A binder at this site faces a mixed chemical problem: greasy and aromatic side chains lie near polar and charged groups that are costly to strip of water. The target is a CENP-V/GFA domain-containing protein from Gammaproteobacteria, and the design is a 65-residue minibinder with two helices joined by a loop. All structures and binding effects here are computed, not measured.

Target: MSDSEIPSNPSTSNTDINAQGQCPCGETQFKIVGKPIIRAICHCTICQEFNQGPYGDIVIFRNKDIQLPKDNTVAFKAYAFPPVVQRGKCTACNQPAIEFIPGLTIVPSHTLKDSDVLPEVSFHSFYHRRVEDAQDPLPKYSGYLTSQVCFMGKLMAALLRA

Starting design and first running best: MSKELYELMYEVMKVFLEAILARIAGYKLDDEDGGKISDEELKEIYKIADILADDIMEIIEEYNQ

This is the structural model for those sequences.
């Protein structure tokens, strides 16, 4: 009896991703042409300020996997020092839309809610700053150093697996 | 690893190391998200982060070969 098929290929194809993200009002739109790297919930006070809410629920992509929105639909500001993260809000509705750090693009999960590319949340960072307890069983990193080191580790591991 | 992946991981690592080192060098104890540091201290932090990132990426590259 023939026992084994040729093993499932480790993916001979790029995932054919062609999805769209958008701000709540629809004025800021961007295209998604590659897999997200990772999704996380950040409870830090900068994310609370930027999102005008209890946390940031973010999805991280390689720059090449996002086609940027039209010029002038997003206003960017650095919210922290050193100012390496540029955080953008839609100029029409003033809602979080897209953020940049070197090499990576970060989008709020709400911009992806009608797309098939929204991954599951992987972990929480800066959990000691949470406004309210989370009820999921995901890892929850508290403290500045633990949060930054664990976030970096998770992101680096995800990049190596992609 | 590909050059593109190496450069991306290098940049990502620098972002995190710079933030951590800035916190160690200048953050006030009662401000857990950080404080202000001088421009001179920040330049030194960038230099140290570059050195650490180079060394760590070299180790990661060896481990993944």
């Amino acid at each position: 009896m023939s026992d084994s098929e040729i093993p499932s290929n480790p993916s001979t194809s790029n995932t054919d991703i062609n999805a769209q993200g958008q701000c709540p009002c629809g004025e800021t739109q961007f295209k998604i042409v590659g897999k997200p790297i990772i999704r996380a919930i950040c409870h830090c006070t900068i994310c609370q300020e930027f999102n005008q809410g209890p946390y940031g629920d973010i999805v991280i992509f390689r720059n090449k996997d996002i086609q940027l929105p039209k010029d002038n639909t997003v206003a960017f500001k650095a919210y922290a020092f050193p100012p390496v993260v540029q955080r953008g809000k839609c100029t029409a509705c003033n809602q979080p839309a897209i953020e940049f750090i070197p090499g990576l693009t970060i989008v709020p999960s709400h911009t992806l809610k009608d797309s098939d590319v929204l991954p599951e949340v992987s972990f929480h960072s800066f959990y000691h700053r949470r406004v309210e307890d989370a009820q999921d069983p995901l890892p929850k990193y508290s403290g500045y150093l633990t949060s930054q080191v664990c976030f970096m580790g998770k992101l680096m591991a995800a990049l190596l697996r992609a | 690893m590909s050059k593109e992946l190496y450069e991306l991981m290098y940049e990502v690592m620098k972002v995190f190391l710079e933030a951590i080192l800035a916190r160690i060098a200048g953050y006030k104890l009662d401000d857990e998200d950080g404080g202000k540091i001088s421009d001179e201290e920040l330049k030194e932090i960038y230099k140290i982060a570059d050195i650490l990132a180079d060394d760590i990426m070299e180790i990661i590259e060896e481990y993944n070969q």

## Candidate 1

Binder Glu18, in helix 1, only grazes target Val84. Is the E18D variant predicted to outperform the running best at binding?

Result: No, it underperforms in the prediction and is dropped. Asp18 grazes target Pro82 instead. These contacts explain little; aspartate's poorer fit to helices may matter.

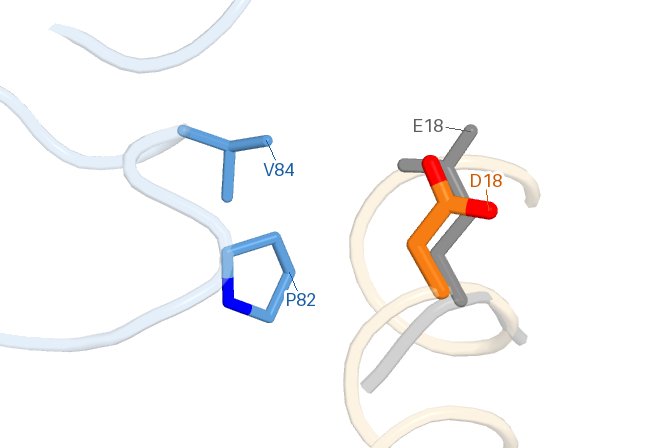
E18D near target Pro82 and Val84, with the old side chain gray, the new one orange and target residues blue. Each close-up shows one of several predicted models, with close polar atoms joined by dashes; the text follows the consensus of the predictions, so the two can differ.

## Candidate 2

In binder helix 1, Val15 rests on target Pro102 and the Ala19 backbone hydrogen-bonds to target Tyr144. Binder loop residue Asp33 has no lasting partner. Does V15A/A19Q/D33R favour binding or disfavour it?

Result: It greatly favours predicted binding and becomes the running best. The pose shifts, with Ala15 still on target Pro102 and Gln19 against target Val84. Arg33 reaches several target residues, forming a salt bridge with Glu49, a hydrogen bond to the Thr45 backbone, a contact with Ile46 and a backbone-to-backbone bond with Phe81.

Binder Arg23 gains hydrogen bonds to the target's Tyr144 and Phe81 backbone, and the binder's Asp30 backbone bonds to target Arg129. Charge pairing probably helps, but no single replacement can claim the gain.

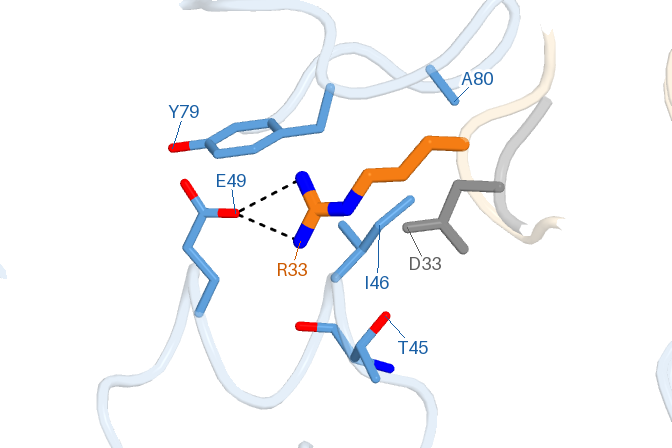
D33R near target Thr45, Ile46 and Glu49, with the old binder laid onto the new pose.

## Candidate 3

Binder Arg33 engages target Thr45, Ile46, Glu49 and Phe81. Is the R33S variant expected to bind less or more avidly than the running best?

Result: Less avidly, by prediction, so Arg33 stays. Serine keeps only the backbone bond with target Phe81, and binder Arg23 loses its bond to target Tyr144. A short, uncharged side chain apparently cannot do arginine's work.

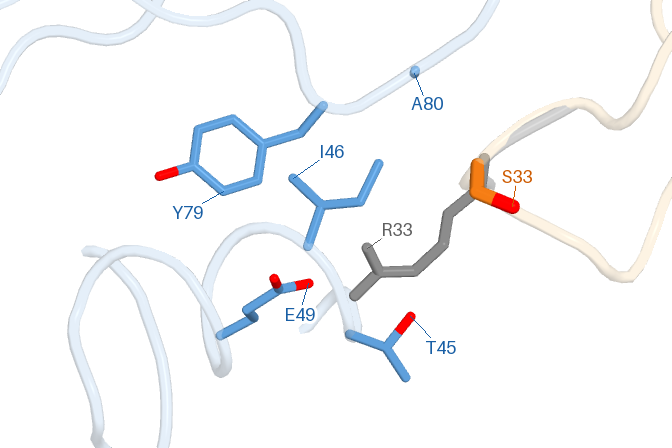
R33S near target Thr45, Ile46 and Glu49.

## Candidate 4

Binder Ala22, in helix 1, sits against target Pro82. Does A22V sacrifice binding strength?

Result: No, predicted strength improves, giving a new running best. Val22 contacts both Phe81 and Pro82 of the target, probably covering this nonpolar loop better. Binder Glu32 also shifts its packing from target Arg129 to Thr45.

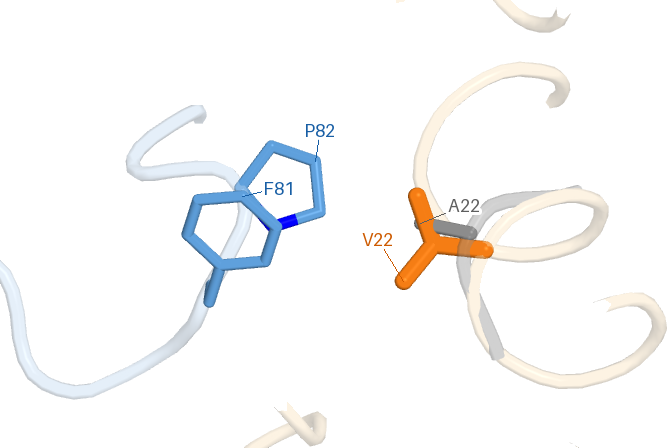
A22V beside target Phe81 and Pro82.

## Candidate 5

Binder Met13 (helix 1) lies against target Met152 and Met156. Binder Gly35 (loop) and Asn64 (helix 2) brush target Phe81 and Leu160, respectively. How does M13W/G35Y/N64G rate: helps, hurts, or neutral?

Result: Neutral for predicted binding, and not kept. Trp13 meets the same methionines, Tyr35 still only brushes target Phe81, and Gly64 has no stable contact. Packing gains and losses elsewhere may cancel.

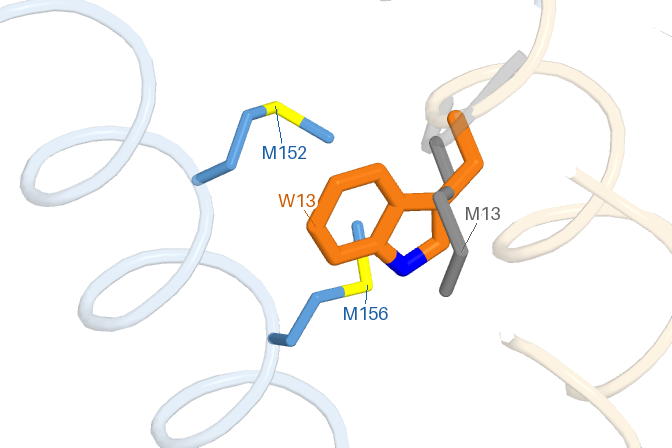
M13W beside target Met152 and Met156.

## Candidate 6

Binder Arg23, in helix 1, leans on target Tyr144 and hydrogen-bonds to it and to the target's Phe81 backbone. Is binding lost with R23Q?

Result: No, predicted binding is preserved, though Arg23 stays. Gln23 retains the packing without either hydrogen bond, suggesting that those bonds add little net benefit.

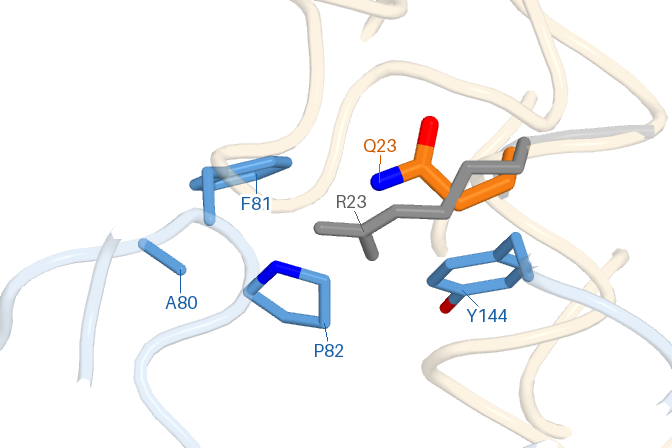
R23Q near target Phe81 and Tyr144.

## Candidate 7

Binder loop residue Glu32 touches the target's Cys44, Thr45 and Phe126, hydrogen-bonds to its Thr45 backbone and side chain, and forms a salt bridge with its Arg129. Binder Met13 contacts target Met152 and Met156, while binder Glu18 skims target Pro82 and Val84. Does the M13L/E18D/E32A variant outperform the running best?

Result: No, it is predicted to underperform by a wide margin and is dropped. Of those target partners, Ala32 keeps only Cys44 and Phe126, Leu13 only Met152, and Asp18 only Pro82. Losing Glu32's polar network is a plausible cause, but it is not isolated, and E18D already hurts alone.

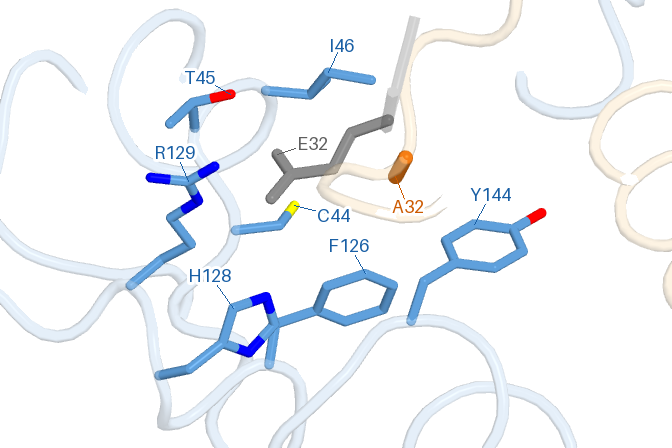
E32A among target Cys44, Thr45, Phe126 and Arg129.

## Candidate 8

Binder Met9, in helix 1, nestles against target Met156, Leu159 and Leu160. Does M9L favour binding or disfavour it?

Result: Neither, it seems from the prediction, and Met9 stays. Leucine reaches the same residues, so either hydrophobic side chain appears to suit this patch.

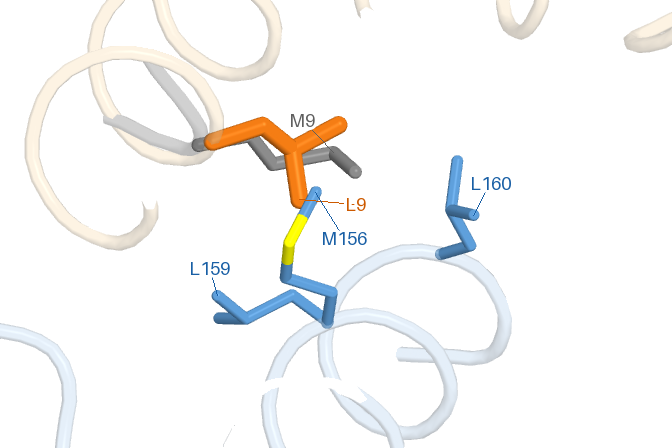
M9L beside target Met156, Leu159 and Leu160.

## Candidate 9

Binder Asn64, at the end of helix 2, scarcely reaches target Leu160. Does the N64V variant bind less or more avidly than the running best?

Result: More avidly, as modelled, and it becomes the running best. Val64 settles against target Leu160. Added hydrophobic contact is the likely reason, which fits the lack of gain when glycine sits here in candidate 5.

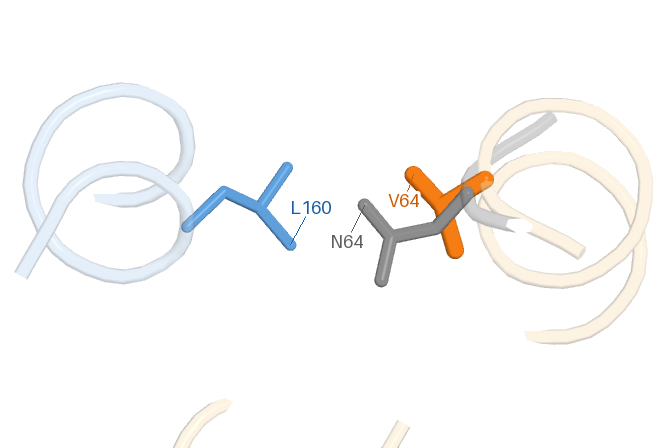
N64V beside target Leu160.

## Candidate 10

Binder Arg33 still pairs with target Glu49 and contacts target Thr45, Ile46 and Phe81. Does R33Q sacrifice binding strength?

Result: Yes, predicted strength is sacrificed, so Arg33 stays. Glutamine keeps the target's Ile46 and Phe81 as partners but loses the salt bridge and the Thr45 bond. Together with serine, this suggests that arginine's charge and reach matter beyond packing.

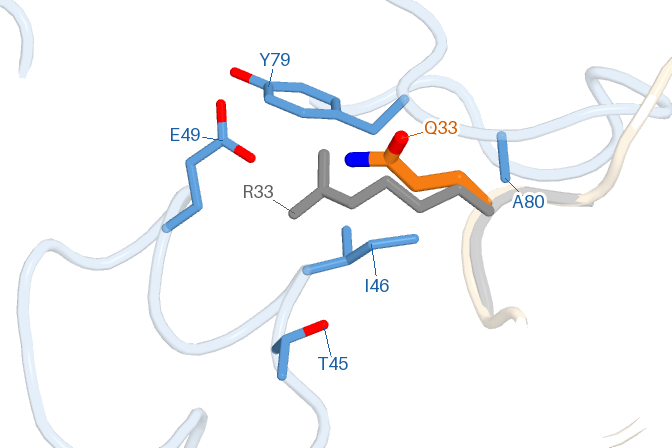
R33Q near target Thr45, Ile46 and Glu49.

## Candidate 11

Binder Lys36, in the loop, makes no persistent target contact. Does K36P help, hurt, or leave binding alone?

Result: Computed binding is about the same, and Lys36 stays. Pro36 merely skims target Phe81, and the loop seems to tolerate its rigidity.

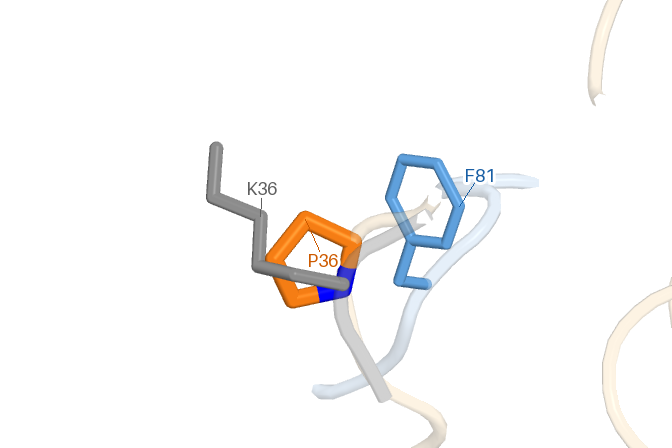
K36P near target Phe81.

## Candidate 12

Binder Glu11 (helix 1) grazes target Pro102, the backbone of binder Asp30 (loop) bonds to target Arg129, and binder Ile48 (helix 2) has no regular target partner. Is binding lost with E11A/D30E/I48R?

Result: Yes, predicted binding declines, and the set is dropped. Contacts at Ala11 and Arg48 are unchanged, but Glu30 loses the backbone bond. Binder Arg23 loses its hydrogen bonds, and binder Glu32 leaves target Cys44. The loop region may be disturbed, though which replacement is responsible is unclear.

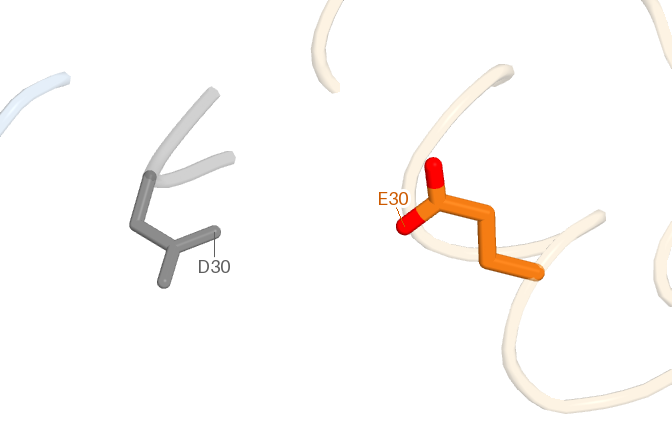
D30E with the old binder laid onto the new pose and no target residue close enough to draw.

## Candidate 13

Binder Glu18 lightly touches target Pro82 and Val84. Does the E18H variant outperform the running best at binding?

Result: No, they are predicted to perform alike, and Glu18 stays. Histidine, like aspartate, grazes only target Pro82. Aspartate's penalty may therefore reflect its own properties, such as weak helix preference, more than a lost contact.

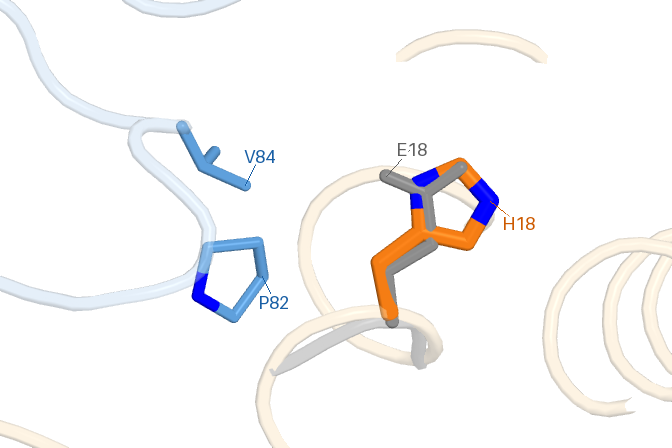
E18H near target Pro82 and Val84.

## Candidate 14

Binder Asp30 bonds to target Arg129 through its backbone. Does D30E alone favour binding or disfavour it?

Result: Neither, the prediction suggests, so Asp30 stays. Glu30 keeps that bond, rests on target Tyr144 and bonds to its backbone, without evident benefit. Candidate 12's decline thus probably involves its other replacements.

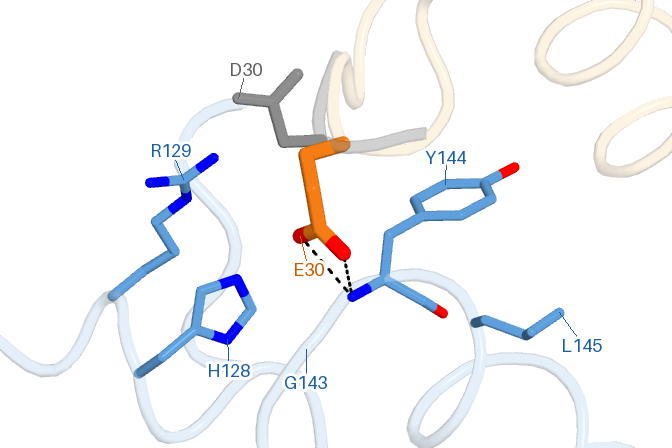
D30E near target Arg129, Tyr144 and Leu145.

## Candidate 15

Binder Gly35, in the loop, brushes target Phe81. Does the G35L variant bind less or more avidly than the running best?

Result: About equally avidly, as computed, and Gly35 stays. Leucine, like tyrosine earlier, makes only glancing contact, so extra bulk apparently finds little to cover.

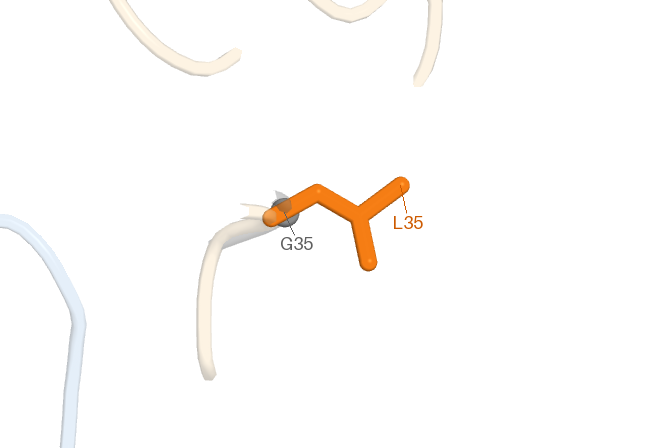
G35L, with no target residue near enough to draw.

## Candidate 16

Binder Arg23 lies against target Tyr144, hydrogen-bonding to it and to the target's Phe81 backbone. Does R23F sacrifice binding strength?

Result: Yes, predicted strength falls, and Arg23 stays. Phe23 contacts target Tyr144 and Leu145 but makes neither bond. Glutamine loses those bonds harmlessly, so the rigid, nonpolar ring is the likelier problem.

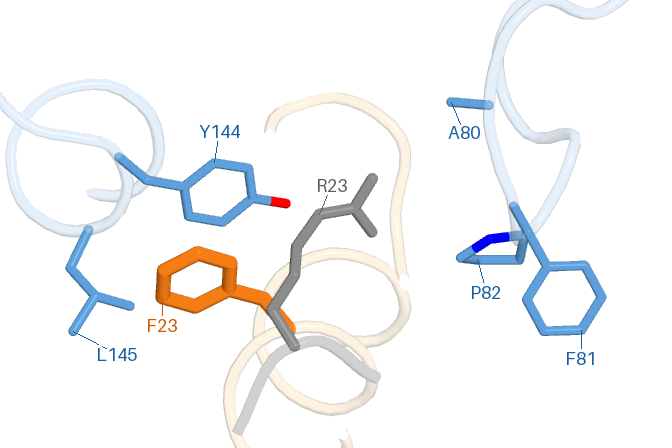
R23F near target Phe81, Tyr144 and Leu145.

## What the target wants

The overall best is candidate 9, which carries V15A/A19Q/A22V/D33R/N64V and is predicted to bind far better than the start.

Its sequence: MSKELYELMYEVMKAFLEQILVRIAGYKLDDERGGKISDEELKEIYKIADILADDIMEIIEEYVQ

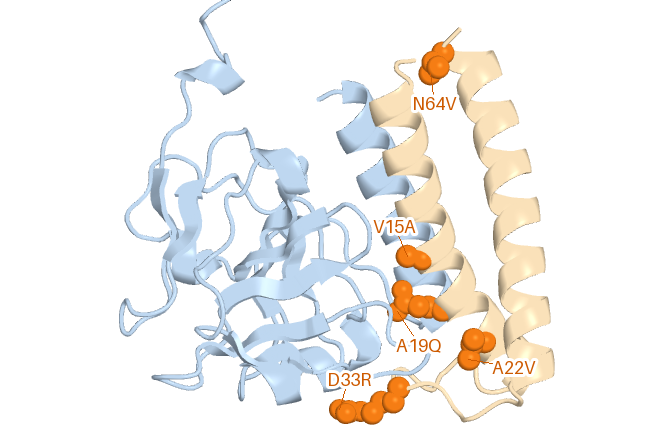
The final complex, with the target pale blue, the binder pale orange and side chains that differ from the start as orange spheres.

The predictions favour a hydrophobic helix face alongside a polar loop. Binder Leu5, Leu8, Met9, Val12, Met13 and Phe16 cover the target's Leu104 and its helical surface from Gln148 to Leu160, with leucine also accepted at binder position 9. Valines at binder positions 22 and 64 extend that cover at the target's Phe81–Pro82 loop and Leu160.

In the binder loop, the predictions favour Arg33 facing target Glu49 and, less certainly, Glu32 linking target Thr45 and Arg129. They disfavour serine or glutamine at binder position 33, aspartate at 18, and phenylalanine at 23, where flexible, polar arginine or glutamine serves. Added bulk at binder position 35 and extra contacts from position 30 bring no predicted gain.